# Editing a minibinder against a pearl oyster fucolectin-domain protein

The target was the fucolectin tachylectin-4 pentraxin-1 domain-containing protein from Pinctada imbricata: MFETYYHTHLGNMSNLAYKKLTLQSSTFQNKRGRILSSDKAVDGINITNNEVHSCASTMEEARPYWYVDLGQEYCLKYVEIANRGDCCAQRLHDVEVTVAGHYKDFKKLCGFFKGPGTAGQIVVLNCPLKTKGRYVKIQIVDGIENFLTLCEVRVIGK

The starting design was an 84-residue minibinder: MKRKAVKITEEELKELKEGLKKGEIELLVYDKDGKLYIVKRKKNGEKPKYPKLKKDDDLVVINKKVESDEEAERIFDFLNIKVK

Structure prediction before any mutation:
Amino acid sequence: MFETYYHTHLGNMSNLAYKKLTLQSSTFQNKRGRILSSDKAVDGINITNNEVHSCASTMEEARPYWYVDLGQEYCLKYVEIANRGDCCAQRLHDVEVTVAGHYKDFKKLCGFFKGPGTAGQIVVLNCPLKTKGRYVKIQIVDGIENFLTLCEVRVIGK
Amino acid sequence: MKRKAVKITEEELKELKEGLKKGEIELLVYDKDGKLYIVKRKKNGEKPKYPKLKKDDDLVVINKKVESDEEAERIFDFLNIKVK
Repeated sequence: MFETYYHTHLGNMSNLAYKKLTLQSSTFQNKRGRILSSDKAVDGINITNNEVHSCASTMEEARPYWYVDLGQEYCLKYVEIANRGDCCAQRLHDVEVTVAGHYKDFKKLCGFFKGPGTAGQIVVLNCPLKTKGRYVKIQIVDGIENFLTLCEVRVIGK
Repeated sequence: MKRKAVKITEEELKELKEGLKKGEIELLVYDKDGKLYIVKRKKNGEKPKYPKLKKDDDLVVINKKVESDEEAERIFDFLNIKVK
């Protein structure tokens, strides 16, 4: 009796960003010493109350950014951003999400969120069909000094 | 957007690579002058004391054990760590 082998379907989509290496343009540390480091956006904890669980946040600066190294090239479908829910939700606006094969060259647009964000909003940005990349960058691009605060980022693809 | 290059000696690079592969490194702290500081994981699983950051300092949390020299070298490229 021969065992029939079935190939597992490799089209299963997942969150490619989970616990991947991240960087941001600066890191906010509050007066109590809590550090809103970039890894807080990929720790898999979808709590948007920053007082309950720390989000990732930059300092106030022009064109703040955050990016993730997915570790290899993937086919990317969409990006989800969990916006801050305990205050300051309107800071999330004019957000450009770009994709790159190399961290120095973010040329491919996945999506743009005009905003402003609402409290605890889950922003979904669909990448164009056949978008491939290893790095995903999220940046506020209007040139006005601001904080980029990301409570969770999911990058969905295969 | 370019991270300022961090220049370290060849011996420091070797030590950093081995620490990453052994899972001993909790975070890398970048000061505004391009200097790198390493904070090691505690063996008991408690979080180490995180440094107080100055303006324009940053940190990267190493949230995984690095599996190979090739992966470590990709991390060095990602973080703009170079041999001086």

The target site combined strand residues, including L23, Q24, Y67, D69, R134 and Y135, with loop residues such as K20, L21, T27, Q29, I35, Y103 and K104, plus D39 in a helix. All structures and binding outcomes here were computed, not measured.

Each mutant was compared with the reference, meaning the best design up to that point. The first reference was the starting design, which could not be placed reliably on the target.

## 1. K to P at position 65

Where K to P was made at position 65, predicted affinity was roughly preserved. Proline restricts the backbone, but putting it in this loop left the binder's placement uncertain. The starting design remained the reference.

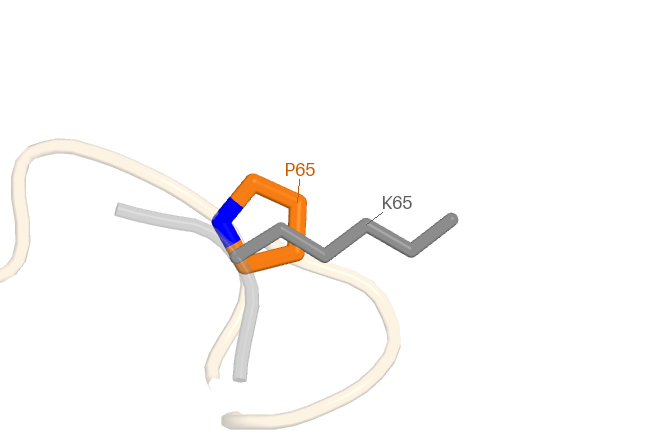
K to P at position 65, with the old binder overlaid on the new pose, the old side chain gray and the new one orange; target residues, blue in close-ups, are too distant to appear. These views use one predicted model apiece and draw its polar contacts as dashes; the description keeps to bonds found in a majority of the models.

## 2. L to M at position 27, K to I at position 47

With L to M at position 27 and K to I at position 47 in place, predicted binding rose sharply. The binder now had a defined pose, in which M27 on strand 2 rested against target I35, while the loop residue I47 made no consistent target contact. Flexible, nonpolar methionine suits an isoleucine neighbour, but either edit could have driven the gain. Both were carried forward.

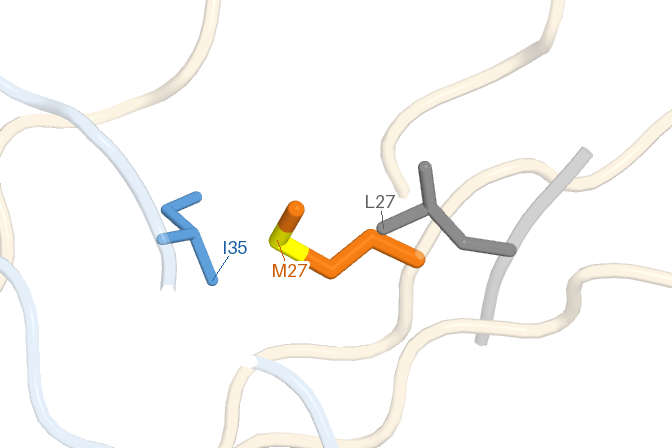
L to M at position 27, with target I35.

## 3. R to E at position 74

Grafting R to E at position 74 onto the reference loosened its predicted grip on the target. R74, on helix 2, had formed a salt bridge with target D69, lain against target Y103 and Y135, and hydrogen-bonded to the latter, despite the like charge of target R134 nearby. Glutamate only grazed that arginine, and the binder shifted. Lost contact with the tyrosines, and an acid's poor match to target D69, probably contributed. The edit was dropped.

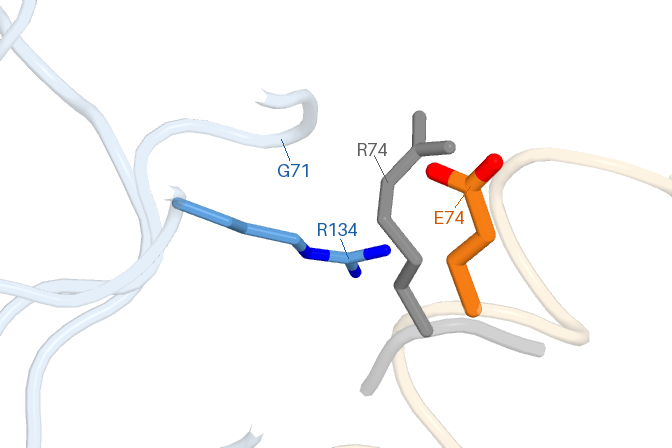
R to E at position 74, with target G71 and R134 and the old binder overlaid on the new pose.

## 4. V to I at position 60, E to Y at position 71

With V to I at position 60 and E to Y at position 71, modelled binding weakened greatly. V60 on strand 4 had contacted target L23, and E71 on helix 2 had met target L21. Although tyrosine removed a negative charge near target D69, the mutant had no reliable pose. Extra bulk at either position may have crowded those leucines. Neither edit was kept.

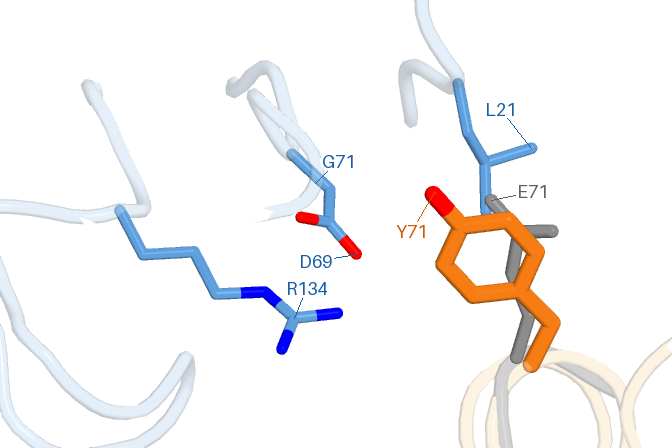
E to Y at position 71, with target L21, D69, G71 and R134.

## 5. K to Y at position 55, K to M at position 64

Where K to Y at position 55 was combined with K to M at position 64, predicted affinity dropped steeply. Of these loop lysines, K55 had only brushed target M59, whereas K64 had leaned on target L21. That made position 64 the likelier cause, but no dependable pose remained to show what had happened. The reference stood.

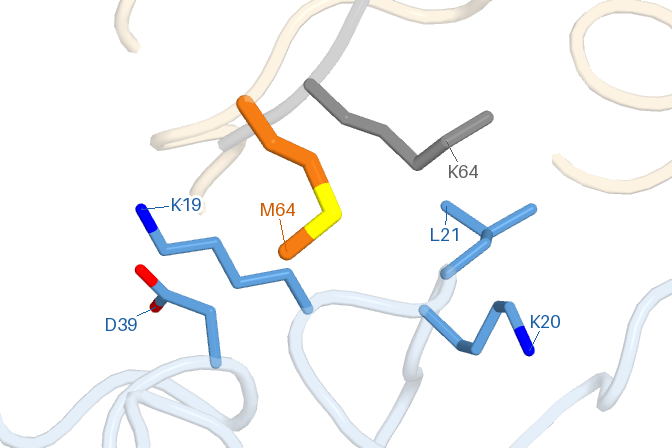
K to M at position 64, with target K19, K20, L21 and D39.

## 6. F to S at position 78

With F to S at position 78 in place, computed binding fell heavily. F78 on helix 2 had nestled against target L23 and Y67, and without it the binder lost its defined placement. Small, polar serine presumably could not cover that hydrophobic surface. Phenylalanine stayed.

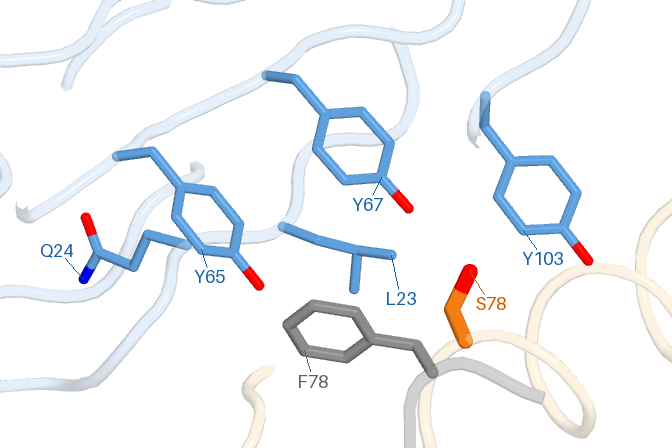
F to S at position 78, with the mutant overlaid on the earlier pose beside target L23, Q24, Y65, Y67 and Y103.

## 7. N to K at position 63, K to W at position 64

Grafting N to K at position 63 and K to W at position 64 onto the reference greatly loosened its predicted grip. In this loop, N63 had sat against target D39 and K64 against target L21. Lysine beside an aspartate looks attractive on paper, yet the mutant could not be docked with confidence. The loop may have lacked room for one or both larger residues, and both were discarded.

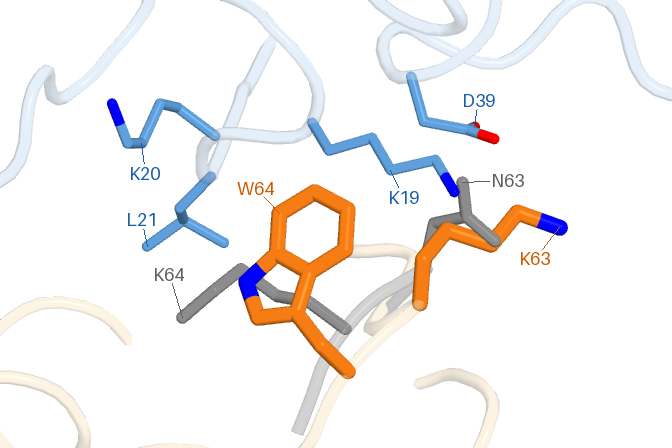
N to K at position 63 and K to W at position 64, with target K19, K20, L21 and D39.

## 8. M to W at position 27, D to N at position 58

With M to W at position 27 and D to N at position 58, predicted binding weakened. Tryptophan lost methionine's contact with target I35 and found no stable replacement. Position 58 on strand 4 stayed peripheral, skimming target S25 and S26 before and target Q24 and S25 afterwards. A poor fit of the rigid ring was a plausible cause, though not an isolated one. The reference was unchanged.

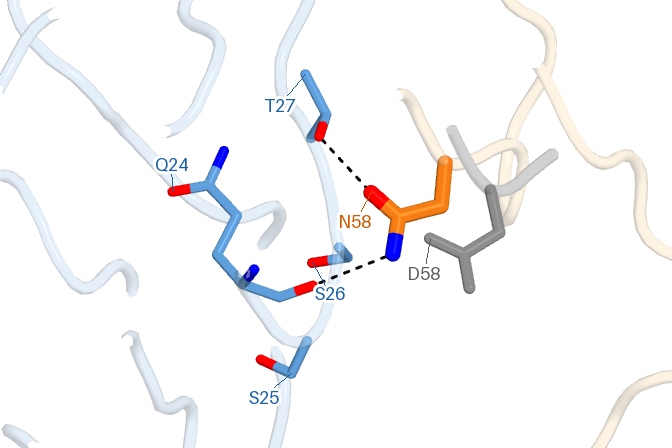
D to N at position 58, with target Q24, S25, S26 and T27.

## 9. M to W at position 27, V to Y at position 61

Where M to W at position 27 came with V to Y at position 61, modelled affinity plunged. M27 had touched target I35, and V61 on strand 4 had fitted against target S37 and D39, but the mutant had no trustworthy pose. Since the previous mutant kept a pose with W27, the bulky tyrosine may have added to the damage. Neither edit was retained.

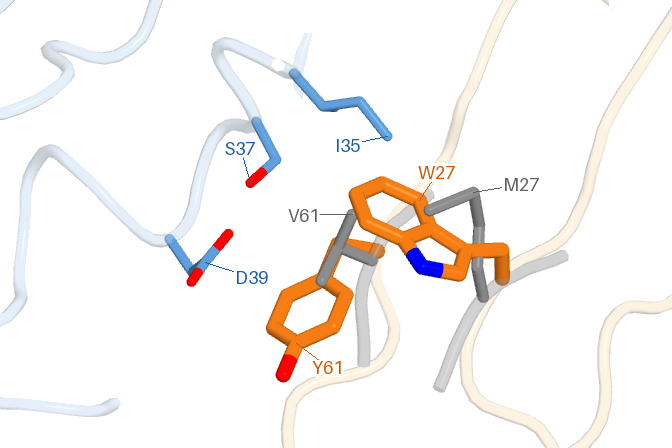
M to W at position 27 and V to Y at position 61, with target I35, S37 and D39.

## 10. R to M at position 74

With R to M at position 74 in place, predicted binding rose substantially. Methionine gave up arginine's salt bridge and hydrogen bond but settled among target L21, L23, Y67, D69, Y103 and Y135. This largely hydrophobic patch apparently preferred a flexible, uncharged chain to either arginine or glutamate, and removing the positive charge near target R134 may also have helped.

Elsewhere, binder F78 gained contact with target Q24, while binder M27 came away from target I35. This mutant became the reference.

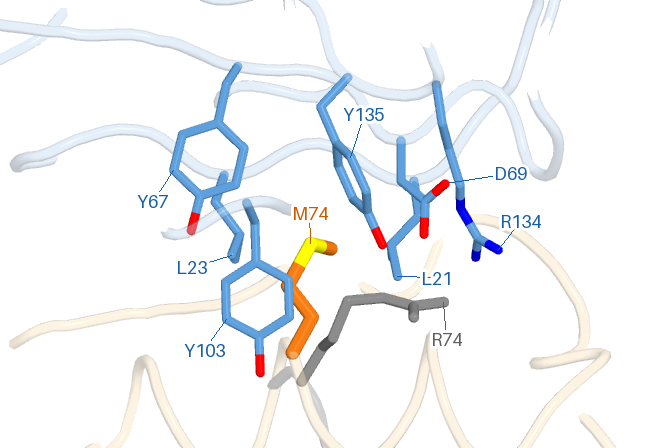
R to M at position 74, with target L21, L23, Y67, D69, Y103, R134 and Y135.

## 11. L to R at position 53, F to T at position 78

Grafting L to R at position 53 and F to T at position 78 onto the reference loosened its modelled grip. Loop position 53 still touched target Q29, but traded its backbone hydrogen bond there for a bond to the backbone of target T27. T78 kept contact with target L23, left target Q24 and hydrogen-bonded to target Y67.

Binder R3 and L59 also gained hydrogen bonds, while binder V60 lost target L23. The new polar contacts seemingly did not repay the loss of nonpolar bulk. Both edits were dropped.

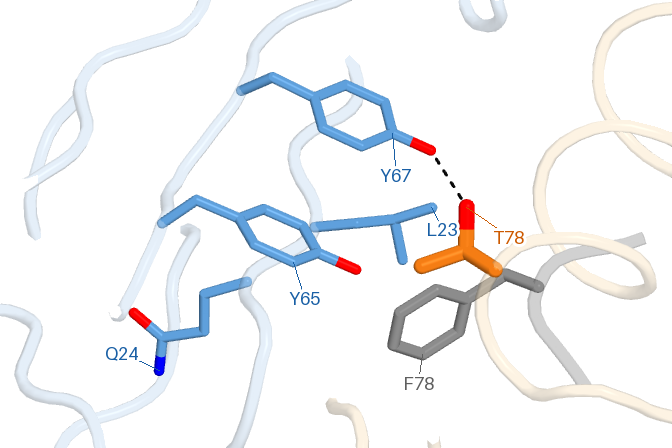
F to T at position 78, with target L23, Q24, Y65 and Y67.

## 12. K to W at position 64, M to W at position 74

With K to W at position 64 and M to W at position 74, computed binding weakened severely. W74 kept methionine's partners and added target V68. Position 64 moved from target K20 and L21 to target K19, D39 and V42, and binder N63 switched its hydrogen bond from the backbone of target K20 to target D39. Either the loop rearrangement or crowding at position 74 could have been responsible. The reference stood.

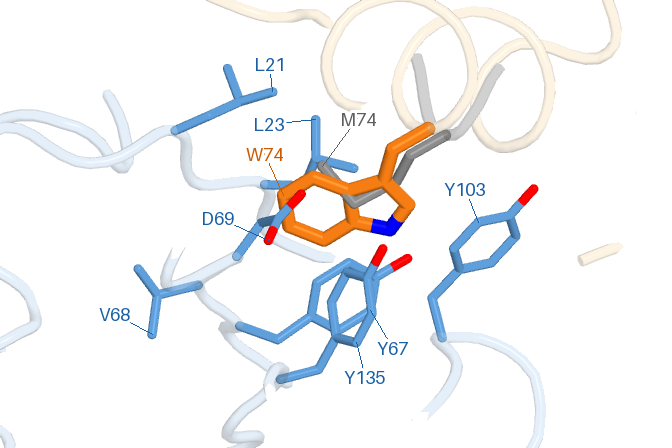
M to W at position 74, with target L21, L23, Y67, V68, D69, Y103 and Y135.

## 13. K to P at position 64

Where K to P was made at position 64, predicted affinity fell a long way. Lysine had lain along target K20 and L21, whereas proline only grazed the leucine. The pose shifted, binder V60 and V61 lost target L23 and D39 respectively, and binder N63 again exchanged its bond to target K20 for one to target D39. This single edit suggested that the loop relied on lysine's reach or backbone freedom, so K64 stayed.

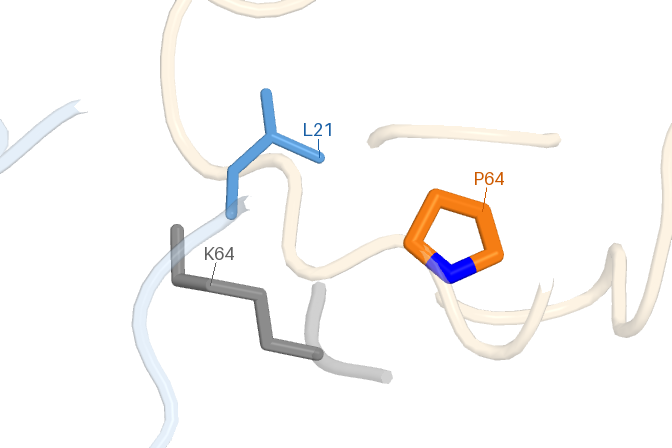
K to P at position 64, with target L21 and the old binder overlaid on the new pose.

## 14. D to R at position 31, D to K at position 58

With D to R at position 31 and D to K at position 58 in place, predicted binding rose. Position 31 on strand 2 had no persistent target contact before or after. Position 58 lost its faint touch on target S25, and binder L59 eased off target T27, so the contacts did not explain the gain. Replacing acids with bases may have altered longer-range electrostatics or the binder's own fold. Both edits joined the reference.

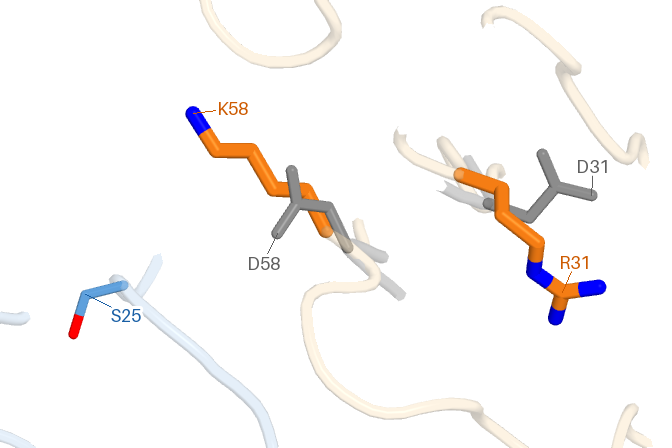
D to R at position 31 and D to K at position 58, with target S25.

## 15. K to H at position 52

Grafting K to H at position 52 onto the reference left its predicted grip essentially unchanged. Both side chains merely skimmed target Q29, consistent with a loop position at the rim of the interface. Binder L59 regained contact with target T27 without evident benefit, and the edit was not adopted.

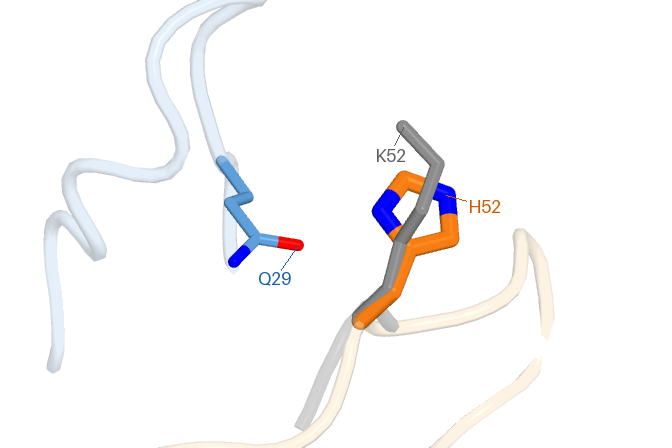
K to H at position 52, with target Q29.

## 16. K to R at position 52, F to R at position 78

With K to R at position 52 and F to R at position 78, modelled binding weakened drastically. Position 52 still only brushed target Q29. Where F78 had covered target L23 and Q24, arginine reached target L23, Y67 and Y103 and hydrogen-bonded to target Y67. Meanwhile, binder N63 and K64 lost their hold on target K20, and N63 also left target D39. A charge on this hydrophobic surface seemed the likelier problem, though the pairing left that unproven. Neither edit was kept.

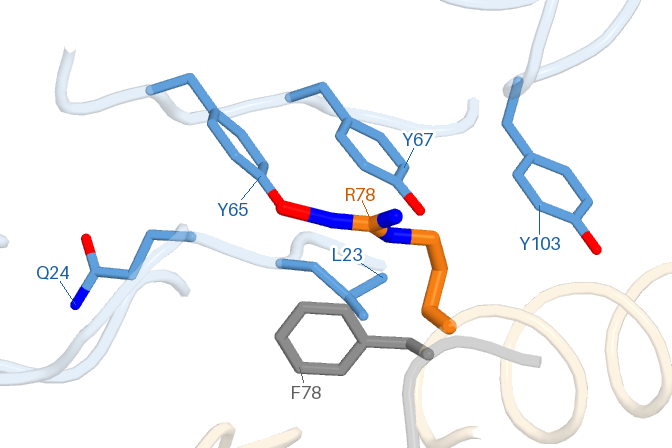
F to R at position 78, with target L23, Q24, Y65, Y67 and Y103.

## 17. L to N at position 53, L to F at position 59

Where L to N at position 53 accompanied L to F at position 59, predicted affinity declined. L53 had rested against target T27, Q29 and I35. Asparagine still touched target Q29 and bonded to the backbone of target T27, but lost target I35 and the backbone hydrogen bond to target Q29. On strand 4, F59 pressed more closely on target T27 and I35 than leucine had, perhaps without making up for those losses. The reference was retained.

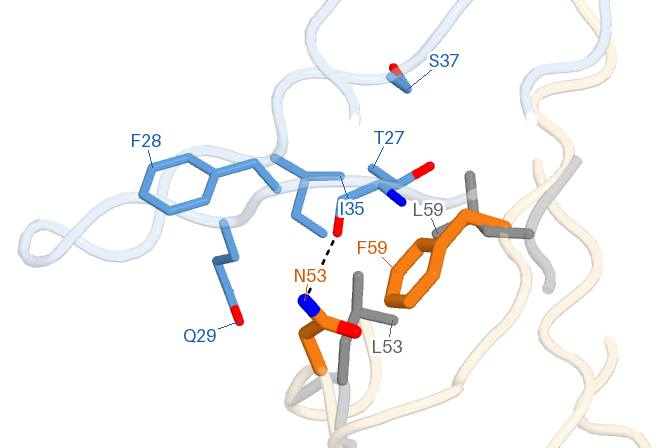
L to N at position 53 and L to F at position 59, with target T27, F28, Q29, I35 and S37.

## 18. L to K at position 53, V to N at position 61

With L to K at position 53 and V to N at position 61 in place, computed binding fell sharply. K53 stayed against target T27 and Q29 but lost target I35, and the backbone bond to target Q29 gave way to a bond with the backbone of target T27. N61 added a hydrogen bond to valine's old partner, target D39, and touched target S37.

However, binder Y50 lost target I35, and binder N63 lost target K20 and D39. These losses probably outweighed the new bonds, and both edits were rejected.

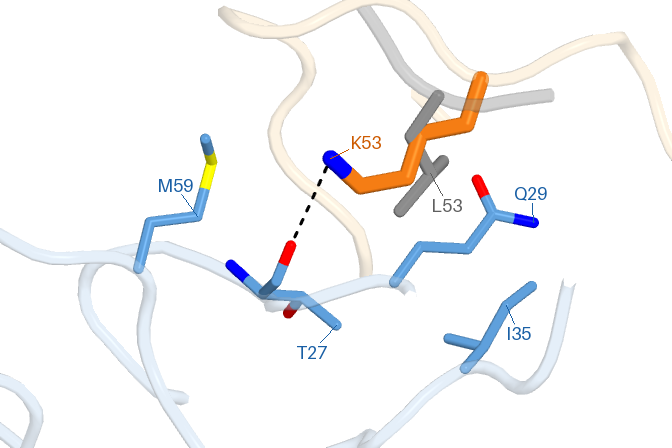
L to K at position 53, with target T27, Q29, I35 and M59.

## The best design and what the predictions favor

Mutant 14 was the best overall, with a confidently modelled interface and far stronger predicted binding than the start. It carried L to M at position 27, D to R at position 31, K to I at position 47, D to K at position 58 and R to M at position 74.

Its sequence was: MKRKAVKITEEELKELKEGLKKGEIEMLVYRKDGKLYIVKRKKNGEIPKYPKLKKDDKLVVINKKVESDEEAEMIFDFLNIKVK

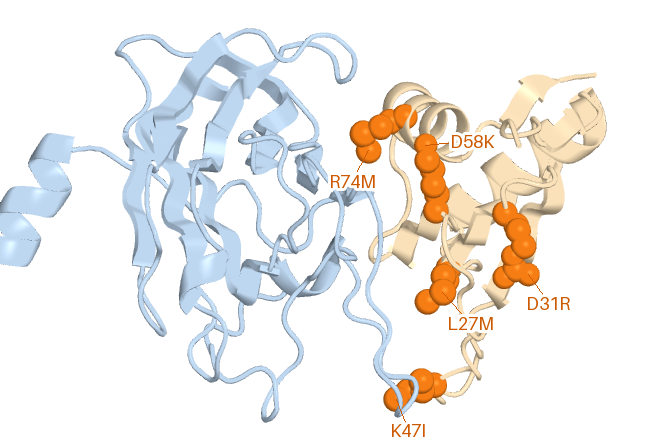
The whole final complex, with the target pale blue, the binder pale orange and side chains that differ from the start as orange spheres.

Above all, the predictions favored nonpolar side chains on helix 2, facing target L21, L23 and the nearby tyrosines. Single edits supported methionine over either charged residue at position 74, and phenylalanine over serine at position 78. Binder I75 added contact with target L21, while binder E70 and D77 formed salt bridges with target R134 and K104 respectively, although these positions were never varied.

Beside the helix, the models favored compact valines at binder positions 60 and 61, N63 bonded to the backbone of target K20, and a flexible lysine at position 64. They also favored leucine at position 53, which shared target I35 with binder Y50. Most of this evidence came from paired edits, as did the support for M27, I47 and the basic residues at positions 31 and 58.

The predictions argued against charge at position 74, polar side chains at position 78 and proline at position 64. More tentatively, they disfavored polar replacements for L53 and large aromatics at positions 27, 61, 64, 71 and 74. New hydrogen bonds were repeatedly a poor trade for existing hydrophobic contact.